Researcher: The target is a DUF3572 domain-containing protein from Hyphomicrobiales: MQSFGNRRFPGKNDPSRERAETLAIEALGYIAGDAKALERFMSLSGLQPDNLRAAAAEPGFLAGVLDFLASDETLLLAFTANAGRNPGEVERARLALAPAGEAI

The starting binder is a nanobody, numbered sequentially along its chain: EVQLLESGGGEVQPGGSLRLSCAASGFISEFDVMSWYRQAPGKQREWVSTIILGVITIYAESVKGRFTISRDNAKNTLYLQMSSLRAEDTAVYYCAKLLNSANARRPSDDNAYWGQGTLVTVKP

Computed backbone of the complex, before any changes:
């Protein structure tokens, strides 16, 4: 049983996916600069200094950053205001990075 | 408080390589966001590359595939390996530790500790 909740992306050179990855990296940089947010992100994501390299190499890591950001409305609004970004860009980026075509 | 000191700049022929170093005198945790910027004569300072959490790297399109940012946490040092250098890469290169801004592409003086810069000249 297959479900397509989001657009399929043909590869890593897709400009829409590349823009979404860039936004996720900006969001990660914002989180890393806020000690309370970083602590929560690391805790909820199971991240520790000794597993960061492996975690960052996983295909879903950047999507997970955006999911964390979206789950905290205060942080989301602070990030987008600070970065000069529209909150809707974060939702579009989440959709662009979401795993496509997987269903239980 | 952090002080940053760039080194490794110099003159190089087109197609050549250089490795820039940025030594930190204060504590730099592996969670700090570090970046390289450059400023060519008569131009505004432009973003080159960022490393986040010590492992996630991004690059300006103009340098992607030619430059590599990395960190040696034991030496408290940030690196920029430059290859396939071109005349347009001539600039003063600065490293930075970002404080509290997500927008590495448009830093302000208030949002980072800055180094003094190191000159890279690619001869025409």
């Amino acid at each position: 049983m297959q479900s397509f909740g989001n657009r399929r992306f043909p590869g890593k050179n897709d400009p829409s996916r590349e823009r979404a990855e860039t936004l996720a990296i900006e969001a990660l940089g914002y989180i890393a600069g806020d000690a309370k947010a970083l602590e929560r992100f690391m805790s909820l994501s199971g991240l520790q200094p000794d597993n960061l390299r492996a975690a960052a190499a996983e295909p879903g890591f950047l999507a997970g950053v955006l999911d964390f950001l979206a789950s905290d409305e205060t942080l989301l609004l602070a990030f987008t205001a600070n970065a000069g970004r529209n909150p809707g860009e974060v939702e579009r980026a989440r959709l662009a990075l979401a795993p496509a075509g997987e269903a239980i | 408080e952090v002080q940053l000191l760039e080194s490794g700049g110099g003159e190089v022929q087109p197609g050549g390589s250089l490795r820039l170093s940025c030594a930190a005198s204060g504590f730099i945790s592996e969670f700090d966001v570090m970046s390289w910027y450059r400023q060519a004569p008569g131009k505004q300072r432009e973003w080159v590359s960022t490393i986040i959490l010590g492992v996630i790297t991004i690059y300006a399109e103009s340098v992607k595939g030619r430059f590599t940012i990395s960190r040696d946490n034991a030496k408290n040092t940030l690196y920029l390996q430059m290859s396939s250098l071109r005349a347009e890469d001539t600039a003063v290169y600065y490293c930075a530790k970002l404080l509290n801004s997500a927008n590495a592409r448009r830093p302000s003086d208030d949002n980072a500790y800055w180094g003094q810069g190191t000159l890279v000249t690619v001869k025409p």

Modeller: All structures here, and all verdicts on whether binding rises, falls or holds, are computed rather than measured.

Researcher: How does L53Y in the binder affect the favourability of binding?

Modeller: It is predicted to go down. In CDR2, L53 rests against target L28, whereas the tyrosine design cannot be placed reliably. The larger ring may not fit there. The starting design remains our reference, the best so far, on which each replacement is made.

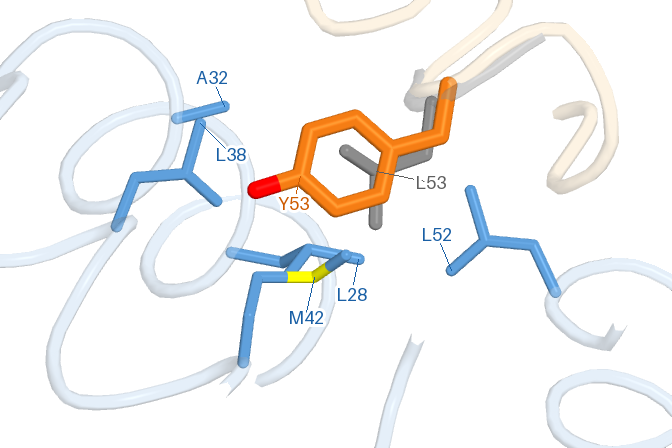
L53Y laid onto the earlier pose near target L28, A32, L38, M42 and L52, with the old side chain gray, the new one orange and target residues blue. In every panel, a dashed line is a polar contact in that particular model; a bond that most other predictions lack is treated as absent in the text.

Researcher: L99T+S108N: good idea or bad idea for binding?

Modeller: Neither; predicted binding holds steady, and the reference stays. Neither original CDR3 residue has a consistent target contact, and the new pose is uncertain, so the structure explains little.

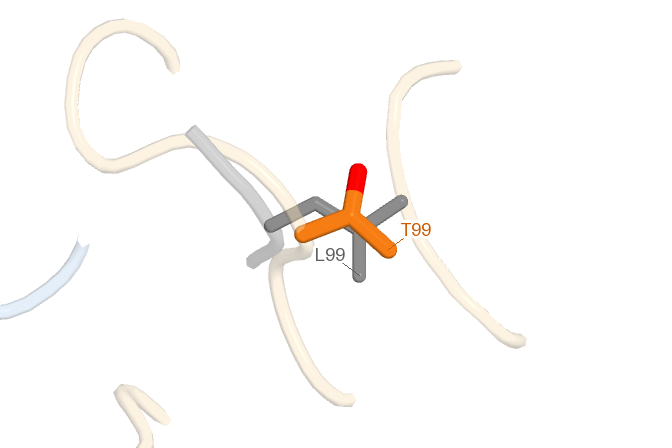
L99T, with no target residue close enough to draw.

Researcher: If we make A104I, do we lose affinity?

Modeller: No, a large gain is predicted. A104 in CDR3 has no lasting contact, but isoleucine reaches target I25 and E26, probably burying helix surface that alanine leaves exposed. The pose shifts, and binder V33 leaves target G29. This design becomes the reference.

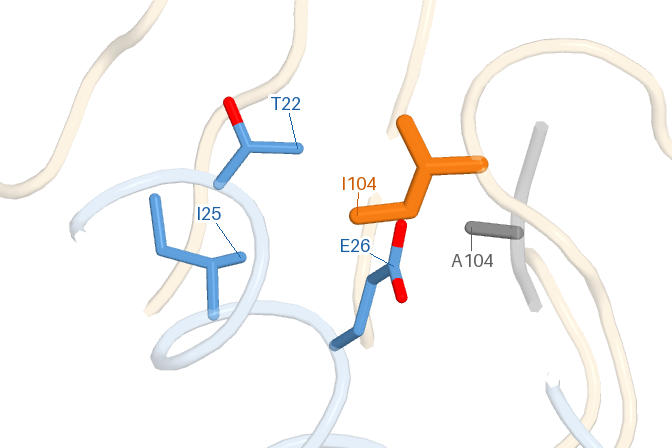
A104I beside target T22, I25 and E26.

Researcher: Predict the effect of I104K on complex formation.

Modeller: It is predicted to be strongly disfavoured. Isoleucine's fit against target I25 and E26 gives way to an unreliable pose. Although lysine might pair with E26, this spot seems to prefer a nonpolar side chain. We keep I104.

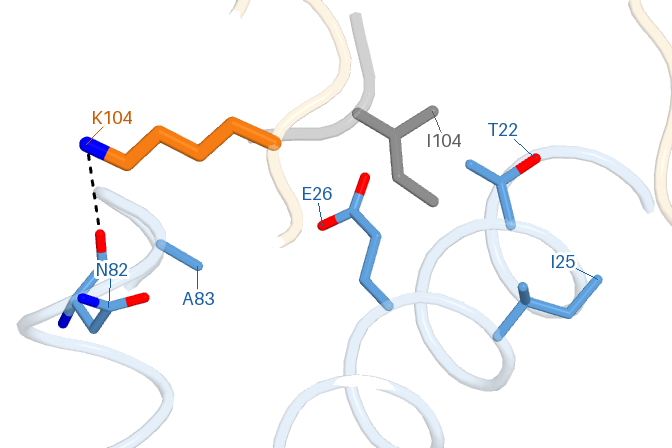
I104K with target T22, I25, E26, N82 and A83.

Researcher: Does I104L make a better or a worse binder?

Modeller: Neither; it is predicted to be comparable. Leucine keeps the contact with target E26 but not I25, so a similarly sized hydrophobic group apparently suffices. The reference retains isoleucine.

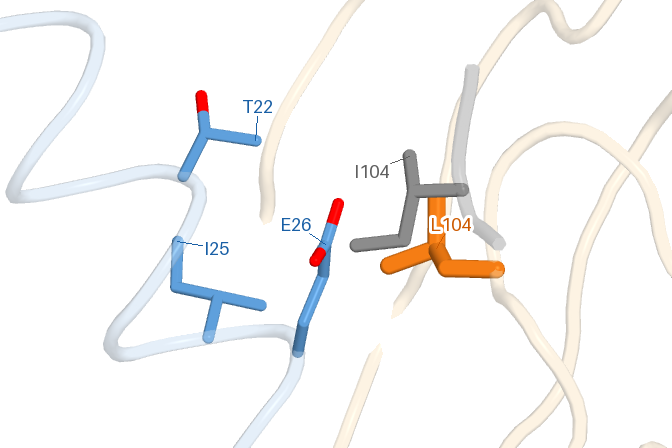
I104L beside target T22, I25 and E26.

Researcher: Is I52L expected to increase affinity?

Modeller: Yes, an increase is expected. Both side chains lie against target I25 and L28, but new contacts appear elsewhere: binder E30 forms a salt bridge with target R53, while binder V55 and I104 meet target A57 and T22, respectively. Leucine's different branching may let the loops settle more snugly. This is the new reference.

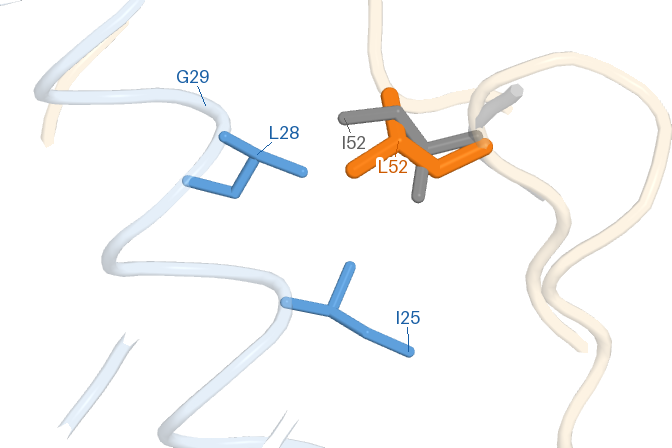
I52L next to target I25, L28 and G29.

Researcher: What does S101G do to the favourability of binding?

Modeller: It lowers it, by prediction. Serine sits against target N82, while glycine makes a backbone hydrogen bond to it. Binder V55 trades target A57 for R53, and binder K64 gains a salt bridge to target E18. These contacts don't explain the drop, though glycine may loosen CDR3. S101 stays.

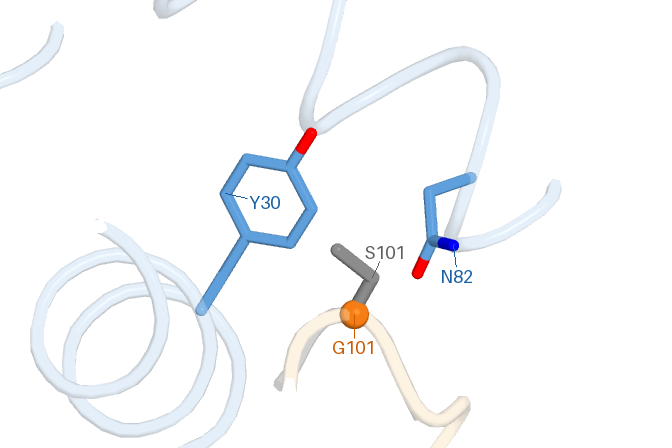
S101G near target Y30 and N82, with the old binder laid onto the new pose.

Researcher: Is G54E+I58K a good or a bad idea?

Modeller: A good one; modelled affinity rises. G54 only grazes target R53, whereas glutamate forms a salt bridge with it. I58 contacts target E21, T22 and I25; lysine still lies along E21 and I25 and adds salt bridges to E18 and E21. Binder F31, V55 and K64 gain contacts with target L28, R53 and E18, respectively, while binder E30 and R105 lose their bridges to R53 and E18. Complementary charges plausibly help, but this design alone cannot separate the replacements. Both enter the reference.

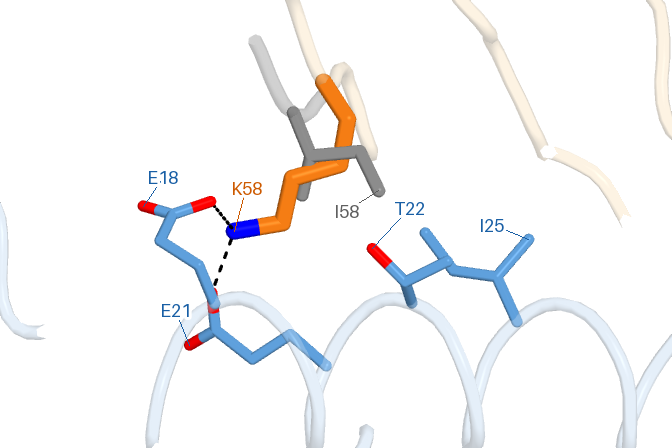
I58K among target E18, E21, T22 and I25.

Researcher: Does D110G cost us affinity?

Modeller: No, predicted affinity is kept. Neither aspartate nor glycine at this CDR3 position engages the target consistently, which may be why the charge is dispensable. The reference is unchanged.

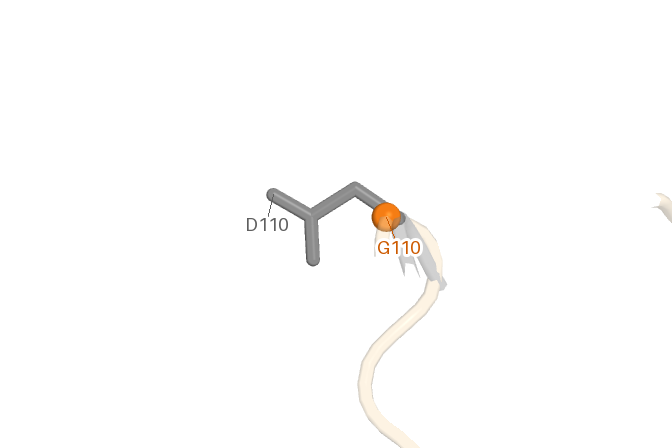
D110G, with no target residue near enough to show.

Researcher: What is the prediction for complex formation with S101T?

Modeller: It is predicted to be essentially unaffected. In place of serine's contact with target N82, threonine touches target E26 and G29 and hydrogen-bonds to the backbone of E26 and Y30. Binder N100 swaps target Y30 for a hydrogen bond to N82, and binder A102 meets target A83. The rearrangement brings no clear benefit, so we keep serine.

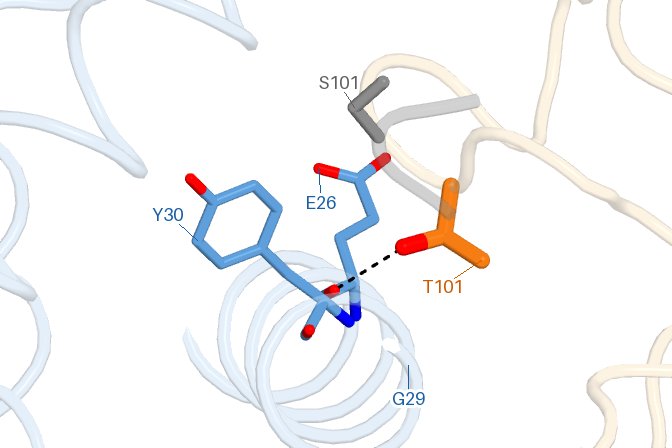
S101T near target E26, G29 and Y30, with the old binder laid onto the new pose.

Researcher: Is the binder better or worse with L52H?

Modeller: Worse, the prediction says. Histidine still contacts target I25 and L28, but binder F31 loses L28. A polar ring probably suits these hydrocarbon neighbours less well than leucine, which stays.

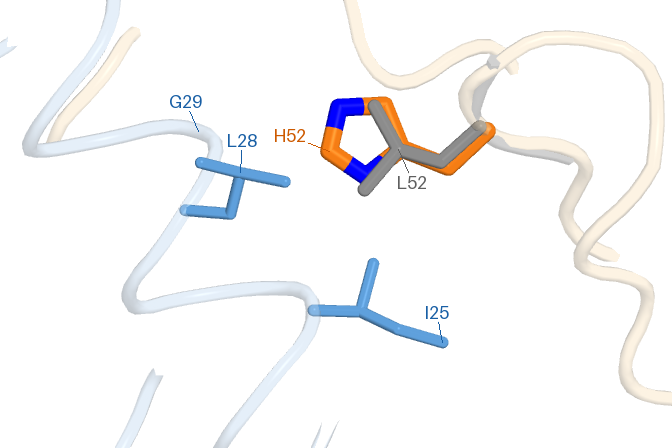
L52H next to target I25, L28 and G29.

Researcher: Should we expect higher affinity from F31V?

Modeller: No, a decrease is expected. F31 in CDR1 spans target L28, A32, L38, M42 and L52, while valine reaches only A32. It seems too small to cover this hydrophobic patch, and is not carried forward.

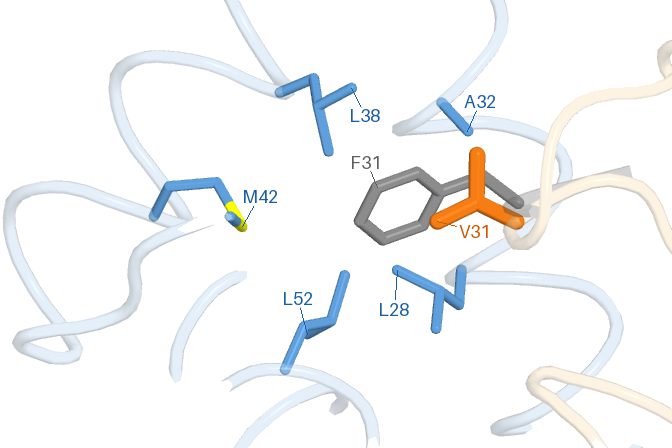
F31V with target L28, A32, L38, M42 and L52.

Researcher: How does the favourability of binding respond to F31G?

Modeller: It falls sharply in the prediction. With the ring gone, glycine merely brushes target G29 and A32. Binder V33 also loses target I25, and binder L53 loses target A56 and F61. New contacts from binder L52, V55 and R105 to target G29, L52 and T22, respectively, apparently cannot compensate. The reference stands.

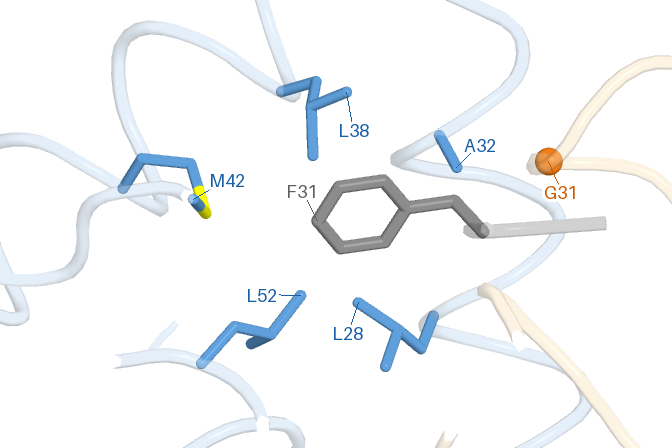
F31G with target L28, A32, L38, M42 and L52.

Researcher: And F31P, good or bad for binding?

Modeller: Bad; computed binding drops steeply. Of phenylalanine's partners, proline keeps only target A32, while binder L53 loses target F61 and binder I56 loses target A56. Proline leaves most of the patch uncovered and may also strain CDR1. We keep F31.

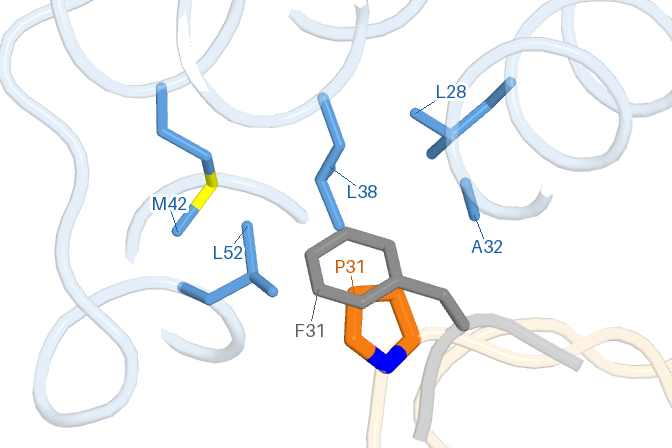
F31P with target L28, A32, L38, M42 and L52.

Researcher: If we make I56Y+N103R, do we lose affinity?

Modeller: Yes, predicted affinity falls. Tyrosine keeps isoleucine's contacts with target I25, A56, F61 and L62, adding a hydrogen bond to the A56 backbone. N103 only skims target E26 and R85, whereas arginine presses against target A83 and R85, bringing positive charges together. Binder V55 loses target R53 and A57, and binder K64 loses its bridge to target E18. Repulsion, tyrosine's bulk or both could be responsible. Neither replacement is kept.

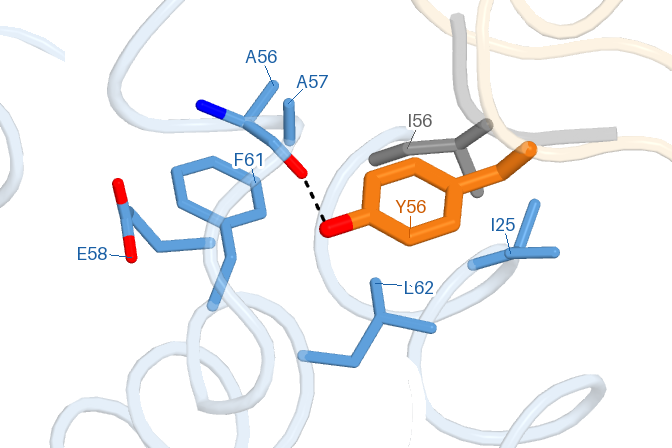
I56Y among target I25, A56, A57, E58, F61 and L62.

Researcher: Predict how E54G affects complex formation.

Modeller: It is predicted to stay about the same, although the salt bridge to target R53 dwindles to a faint touch. Because this undoes half of G54E+I58K, it suggests that I58K supplies most of that gain. The reference keeps E54.

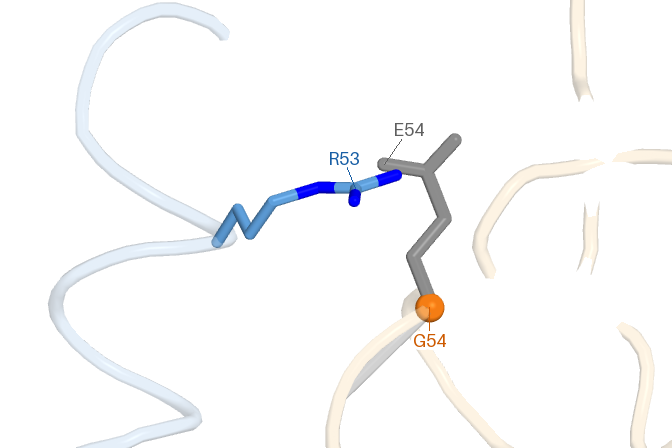
E54G beside target R53.

Researcher: Does F31I+L53K give a better or a worse binder?

Modeller: A far worse one is predicted. In the reference, F31 covers its hydrophobic patch and L53 contacts target L52, A56 and F61; the new design has no dependable pose. Shrinking one side chain and charging the other could each hurt, but their effects are not separated. The reference stays.

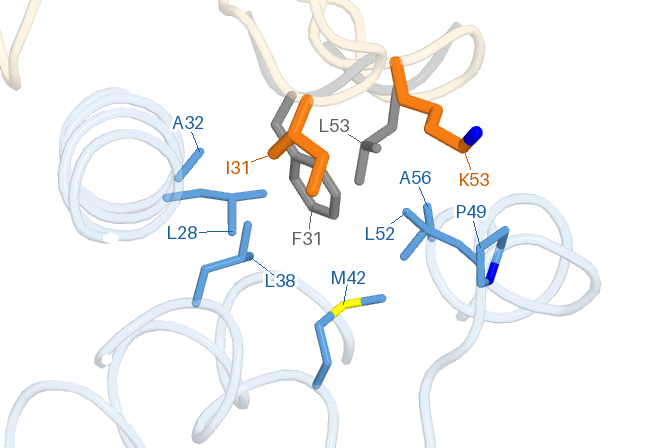
F31I+L53K with target L28, A32, L38, M42, P49, L52 and A56.

Researcher: Which design is best overall?

Modeller: The one carrying I52L+G54E+I58K+A104I. It has a confidently modelled interface and is predicted to bind far better than the start: EVQLLESGGGEVQPGGSLRLSCAASGFISEFDVMSWYRQAPGKQREWVSTILLEVITKYAESVKGRFTISRDNAKNTLYLQMSSLRAEDTAVYYCAKLLNSANIRRPSDDNAYWGQGTLVTVKP

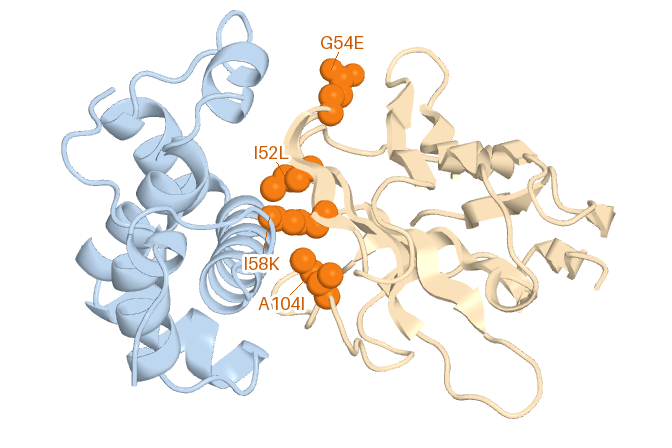
The whole final complex, with the target pale blue, the binder pale orange and side chains that differ from the start as orange spheres.

Researcher: What does this target want from a binder?

Modeller: The predictions favour hydrophobic coverage of its helices, with a matching charge alongside. On the binder, that means phenylalanine at 31 for the patch around target L38 and M42, leucine at 52 against target I25 and L28, and isoleucine or leucine at 104 by target E26. Binder L53 and I56 extend the nonpolar surface to target A56 and F61, and lysine at 58 complements target E18 and E21. The binder's acidic side chains at 54 and 110 look optional.

They disfavour small residues or proline at 31, histidine at 52, tyrosine at 53, glycine at 101 and lysine at 104. Lysine at 53, tyrosine at 56 and arginine at 103 are also suspect, though the evidence comes only from paired replacements.